# Substitutions in a nanobody designed against a bacterial DUF2249 domain-containing protein

Target, a bacterial DUF2249 domain-containing protein: MSTELDVRQEPPARRHQLIFETWNRLTPGDAFELVNDHDPKPLYYQFAAEHGGQFEWEPLEEGPETWRIRIARVAA

Starting nanobody (numbered sequentially, not by an antibody scheme): QVQLQESGGGLVQAGGSLRLSCTTSGFTSSIIYVSWFRQAPGEEREFVGRIFIFSGSTRYADSVKGRFTISRDNAKNTFYLQMNSLKTEDTAVYYCAALDINSRETYWGQGTQVTVSS

Here is the predicted structure of the unmutated complex.
Amino acid sequence: MSTELDVRQEPPARRHQLIFETWNRLTPGDAFELVNDHDPKPLYYQFAAEHGGQFEWEPLEEGPETWRIRIARVAA
Amino acid sequence: QVQLQESGGGLVQAGGSLRLSCTTSGFTSSIIYVSWFRQAPGEEREFVGRIFIFSGSTRYADSVKGRFTISRDNAKNTFYLQMNSLKTEDTAVYYCAALDINSRETYWGQGTQVTVSS
Repeated sequence: MSTELDVRQEPPARRHQLIFETWNRLTPGDAFELVNDHDPKPLYYQFAAEHGGQFEWEPLEEGPETWRIRIARVAA
Repeated sequence: QVQLQESGGGLVQAGGSLRLSCTTSGFTSSIIYVSWFRQAPGEEREFVGRIFIFSGSTRYADSVKGRFTISRDNAKNTFYLQMNSLKTEDTAVYYCAALDINSRETYWGQGTQVTVSS
């Protein structure tokens, strides 16, 4: 079961940091599920630019209230 | 809009192999993964497998794992489904589908028939 990171109760200024801290702690082959209250599309493009060969992005819920994305770090 | 076209379907004997192609055209820059699905008559559409565009990593349904492989031709925006050790249960119309992150829409091809005879 993937670890869940629910940022909906976090201040907006903290969310980006928490997401990338969680990503940085992943072992290759592991994933987390991000739960957000807004479309995380800008975050996808940041991952694509910075980690394109290393991540999977799999929308699981697409709003309008809850946005859930599985973000995986690919195995070496 | 991305447009998808499957090809390569046909009749094959059980135990045989077949390679399907999914050719993409149009606006493809925001596609995040391409998936294969299949649908047998009277059944719901079933996930077969997926390739993630940036990483190239793949995921498969348990029923096809070890027998089917998804790959990509970088030069032609073509995705392949290599199907080995085919079973009569694999008989279905096979569809490729692409998820566009910008529109949040899944775009589907028209399907190609695969028939596995015993």

All structures and effects here come from comparing predicted complexes, so they are computed rather than measured.

## Trial 1: S to I at position 55

S to I at binder position 55 is predicted to be a strongly affinity-reducing change. In the starting design, this CDR2 serine makes a backbone-to-backbone hydrogen bond with G52 in a target loop. With isoleucine, the complex cannot be modelled reliably, perhaps because a branched side chain crowds that close approach. The starting design remains the reference, meaning the best design so far.

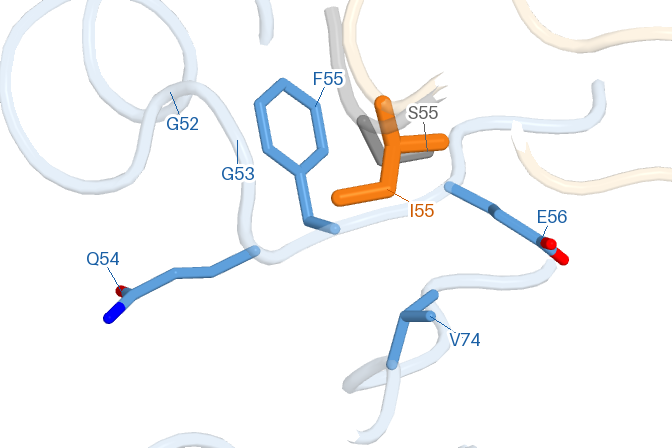
S to I at position 55, with the old side chain gray, the new one orange and target residues, including G52, G53 and F55, blue. Dashes in these pictures mark polar contacts in a single prediction; only those that persist from model to model count as bonds in the text.

## Trial 2: L to Q at position 99

With L to Q at position 99, the predicted strength of binding shrinks. The CDR3 leucine rests against target P59, whereas glutamine only grazes target E62. Binder I101 gains a contact with target W57, but trading a hydrophobic contact for a marginal polar one seems to cost more. Leucine stays.

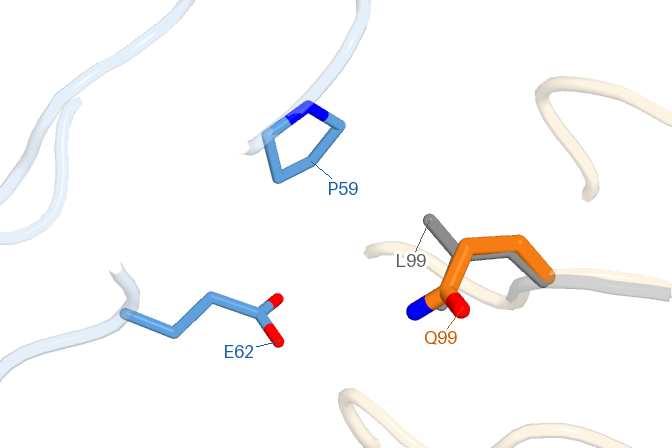
L to Q at position 99, with target P59 and E62.

## Trial 3: Y to E at position 33

Here's what Y to E at position 33 does to this binder: it sharply lowers predicted affinity. The CDR1 tyrosine lies against target E58, and the variant has no dependable docked structure. A likely reason is that glutamate removes the ring and puts a negative charge next to another. The reference is unchanged.

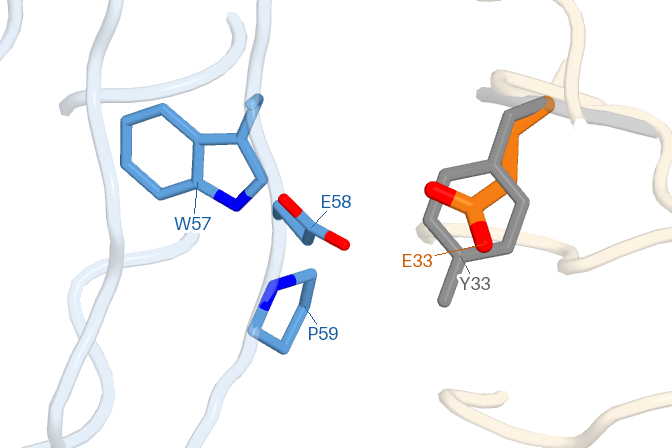
Y to E at position 33, overlaid on the reference pose, with target W57, E58 and P59.

## Trial 4: N to D at position 102

Following N to D at position 102, the modelled complex shows essentially unchanged binding. In CDR3, asparagine's backbone hydrogen bond to target K41 gives way to a salt bridge with the same lysine, while the hydrogen bond to target Y45 survives. The exchange looks roughly even, and the reference keeps asparagine.

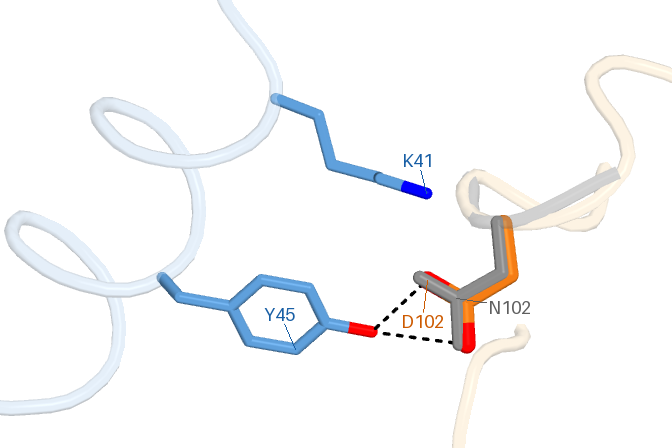
N to D at position 102, with target K41 and Y45.

## Trial 5: L to R at position 99

L to R at position 99 is computed to be an affinity-enhancing change. Arginine gives up leucine's contact with target P59 and forms a salt bridge with target E62. Binder I101 picks up target W57, and binder N102 loses its backbone bond to target K41. Glutamine also brought the W57 contact, so the charge pair is the likelier source of the gain. This variant becomes the reference.

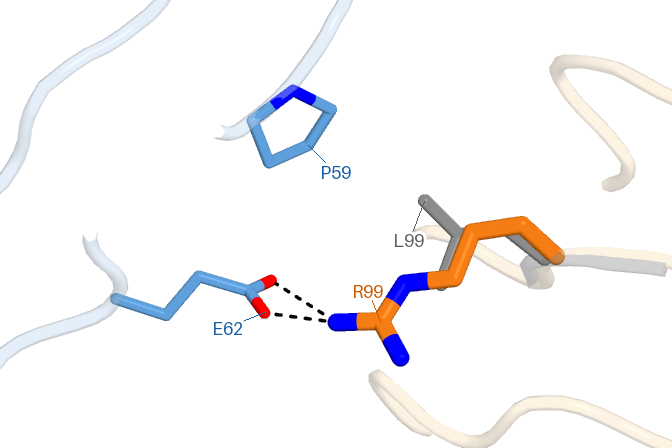
L to R at position 99, with target P59 and E62.

## Trial 6: F to T at position 54

For F to T at position 54, the expected strength of binding grows. The CDR2 phenylalanine touches target Y44, A48, G52 and F55. Threonine keeps G52 and F55 and adds a hydrogen bond to the G52 backbone, while binder I101 gains packing against target Y45. A small hydroxyl side chain may suit the exposed loop backbone better than a ring. T54 joins R99 in the reference.

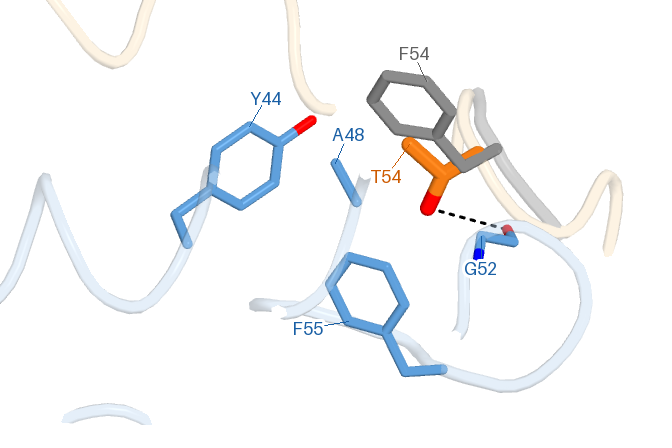
F to T at position 54, with target Y44, A48, G52 and F55.

## Trial 7: S to G at position 57

S to G at position 57 greatly lowers this binder's predicted affinity. The CDR2 serine hydrogen-bonds to target E56 and sits against both E56 and V74; glycine hardly reaches E56. Binder T54 rearranges its contacts, binder R59 loses its salt bridge to E56, and binder I101 leaves target Y45. The serine may help hold its neighbours in place, and it is retained.

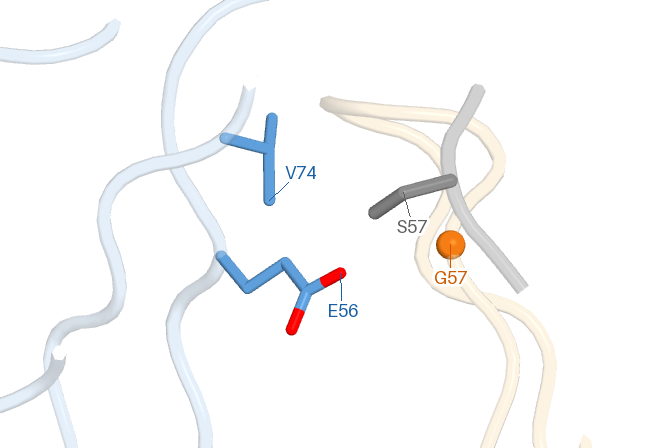
S to G at position 57, with target E56 and V74.

## Trial 8: F to I at position 52

Following F to I at position 52, the complex is predicted to show severely impaired binding. This CDR2 ring covers the target strand at E56, W57 and E58, and no convincing binding arrangement emerges without it. Isoleucine is also hydrophobic, so the broad, flat shape is probably what matters. F52 stays.

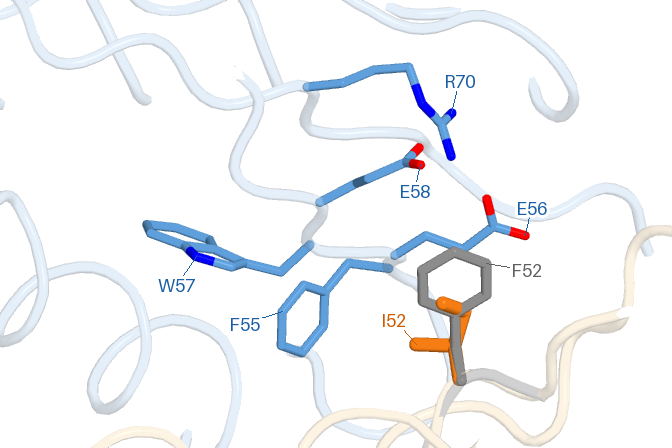
F to I at position 52, overlaid on the reference pose, with target residues including E56, W57 and E58.

## Trial 9: S to R at position 57

S to R at position 57 is modelled as a strongly affinity-reducing change. Arginine still contacts target E56 and V74 and forms a salt bridge with E56, but it lies near the positive target R70. Binder R59 loses its own bridge to E56, and binder I101 loses target Y45. Repulsion and competition for E56 plausibly outweigh new hydrogen bonds from binder T54 and S55. The substitution is dropped.

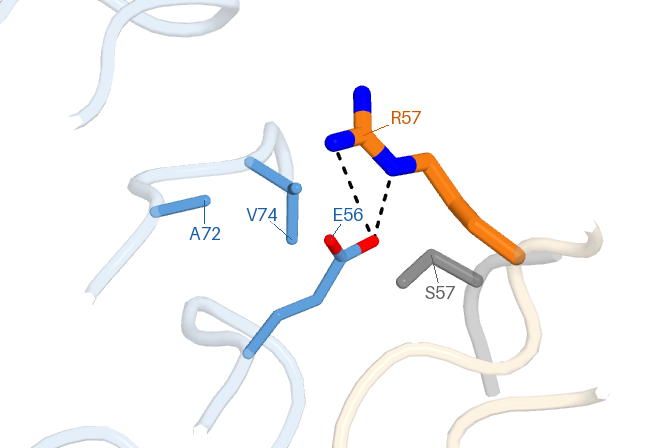
S to R at position 57, with target E56, A72 and V74.

## Trial 10: S to I at position 55

With S to I at position 55, now alongside T54 and R99, predicted binding strength shrinks drastically. Here the serine hydrogen-bonds to the backbones of target G52 and F55. Isoleucine again leaves the binder without a reliable placement, suggesting that a smaller neighbour at 54 does not make room for it. Serine is kept.

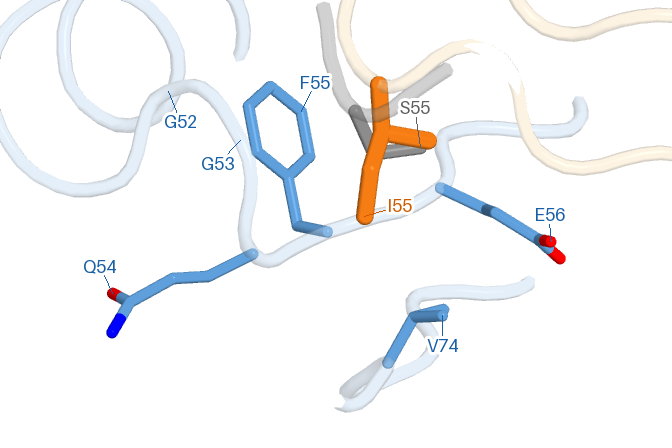
S to I at position 55, with target residues including G52, G53 and F55.

## Trial 11: I to F at position 32

Here's what I to F at position 32 does: it lowers computed affinity by a wide margin. The CDR1 isoleucine packs against target Y44 and P59. Phenylalanine keeps both and reaches target W57, which binder I101 loses. The ring may displace CDR3 from a shared patch, although the contacts alone hardly explain so large a drop. I32 stays.

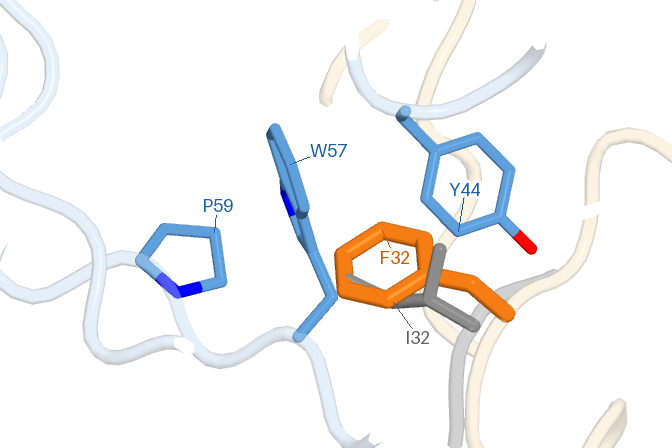
I to F at position 32, with target Y44, W57 and P59.

## Trial 12: I to W at position 101

After I to W at position 101, the modelled complex shows much weaker binding. The CDR3 isoleucine fits against target K41, Y44, Y45 and W57. Tryptophan leaves Y45 and spreads onto target P40, P59, E62, W67 and I69. Binder N102 loses its hydrogen bond to Y45, and contacts shift in CDR1 and CDR2. The wider footprint probably distorts the fit, and the reference keeps isoleucine.

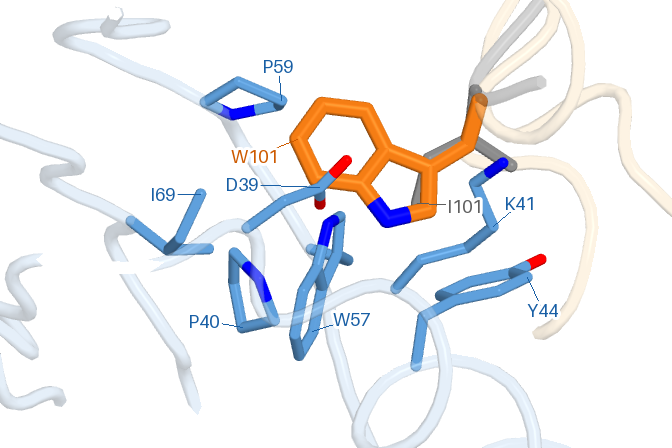
I to W at position 101, with target residues including P40, K41, Y44 and W57.

## Trial 13: R to K at position 99

R to K at position 99 is predicted to be an affinity-enhancing change. Both residues form a salt bridge with target E62, so the contacts do not explain the difference. K99 is carried forward with T54 as the new reference.

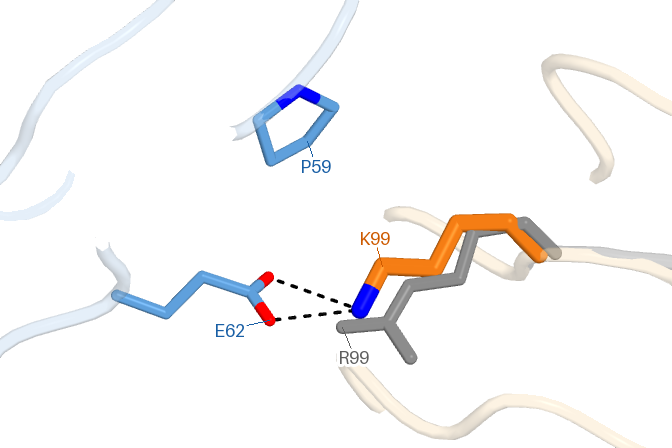
R to K at position 99, with target P59 and E62.

## Trial 14: S to G at position 57

For S to G at position 57 in the K99 background, computed binding strength shrinks. Glycine again gives up the hydrogen bond to target E56 and the contact with target V74, and new contacts from binder T54 and S55 apparently fail to compensate. Binder R59 keeps its salt bridge this time, which may explain why the loss is milder than in trial 7. Serine remains.

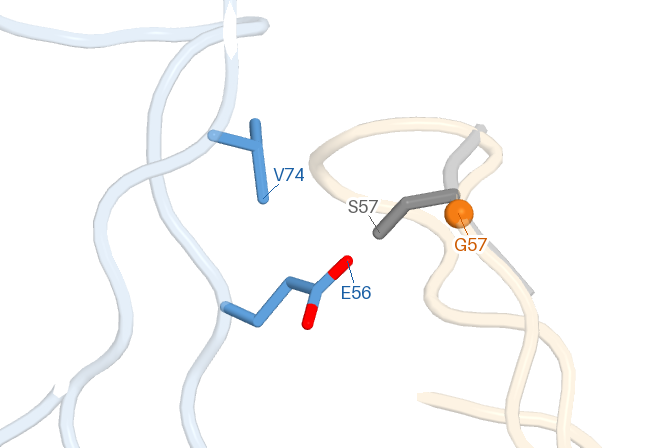
S to G at position 57, with target E56 and V74.

## Trial 15: S to H at position 55

S to H at position 55 steeply lowers the binder's expected affinity. In this reference the serine nestles against target G53, while the histidine variant yields no trustworthy complex. Histidine and isoleucine differ chemically but are both larger than serine, which points to limited space. The reference stands.

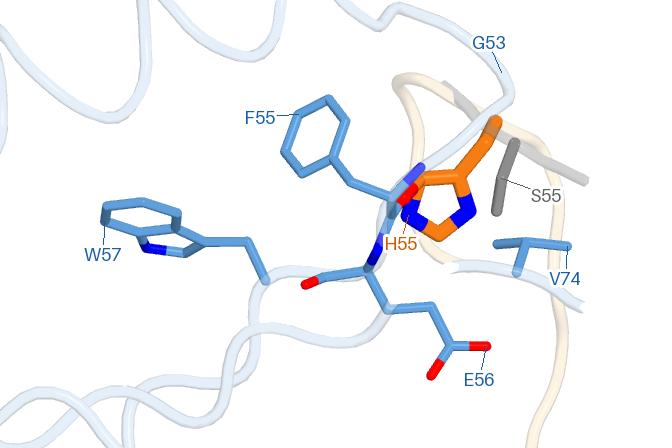
S to H at position 55, with target residues including G53, F55 and E56.

## Trial 16: R to L at position 50

Following R to L at position 50, the complex shows about the same predicted binding. The CDR2 arginine forms a salt bridge with target E58, whereas leucine makes no lasting contact. Binder Y33 also loses E58, but binder R59 gains a salt bridge to it, possibly making up the difference. R50 is retained.

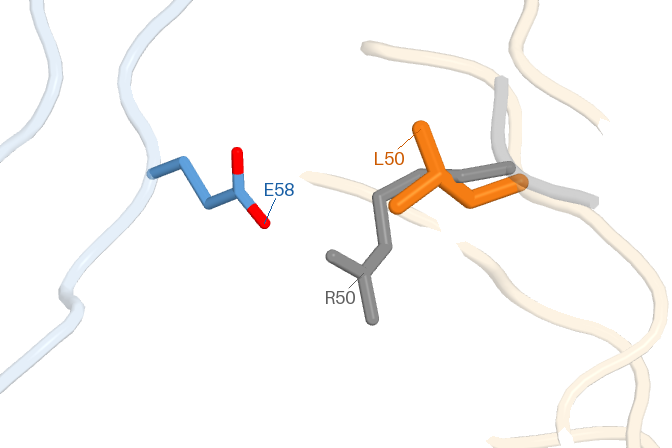
R to L at position 50, with target E58.

## Trial 17: S to N at position 57

S to N at position 57 is computed to be a strongly affinity-reducing change. Asparagine preserves the hydrogen bond to target E56 but loses serine's packing against E56 and V74. Binder T54 and S55 gain hydrogen bonds, while binder I101 loses target K41 and Y45. Accommodating the larger side chain may tilt the binder away from that helix. The substitution is not kept.

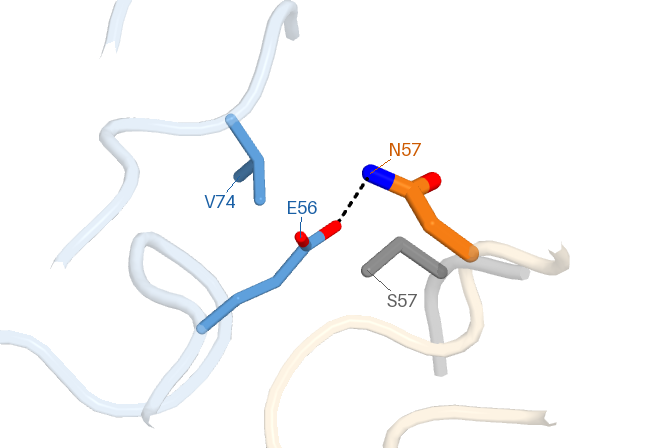
S to N at position 57, with target E56 and V74.

## The best design and what this target wants

The best design is the one from trial 13: QVQLQESGGGLVQAGGSLRLSCTTSGFTSSIIYVSWFRQAPGEEREFVGRIFITSGSTRYADSVKGRFTISRDNAKNTFYLQMNSLKTEDTAVYYCAAKDINSRETYWGQGTQVTVSS

It differs from the start by F to T at position 54 and L to K at position 99. Its interface is modelled with confidence, and its predicted binding is far better.

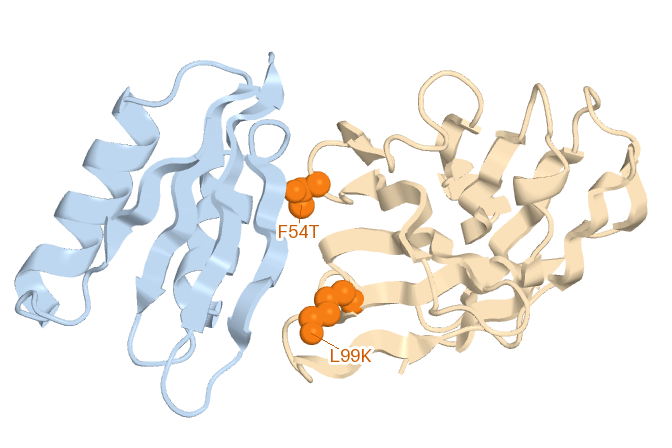
The whole final complex, with the target pale blue, the binder pale orange and the side chains that differ from the start as orange spheres.

In CDR3, the predictions favor a positive charge at binder position 99 to pair with target E62, with lysine ahead of arginine. Around target Y44, they favor isoleucine at binder positions 32 and 101 over the larger aromatics tried. Position 102 accepts asparagine or aspartate, either of which hydrogen-bonds to target Y45.

Along the target strand from E56 to E58, they favor keeping the rings of binder Y33 and F52, while the R50 salt bridge appears replaceable. Near the target's G52–G53 loop and E56, they favor small hydroxyl side chains: threonine at binder position 54 and serine at 55 and 57. Binder R59 and R104 form salt bridges with target E56 and D39 respectively, though neither is varied here.

The predictions argue against extra bulk at binder positions 32, 55, 57 and 101, glycine at 57, and charges that face like charges, such as glutamate beside target E58 or a further arginine near target R70.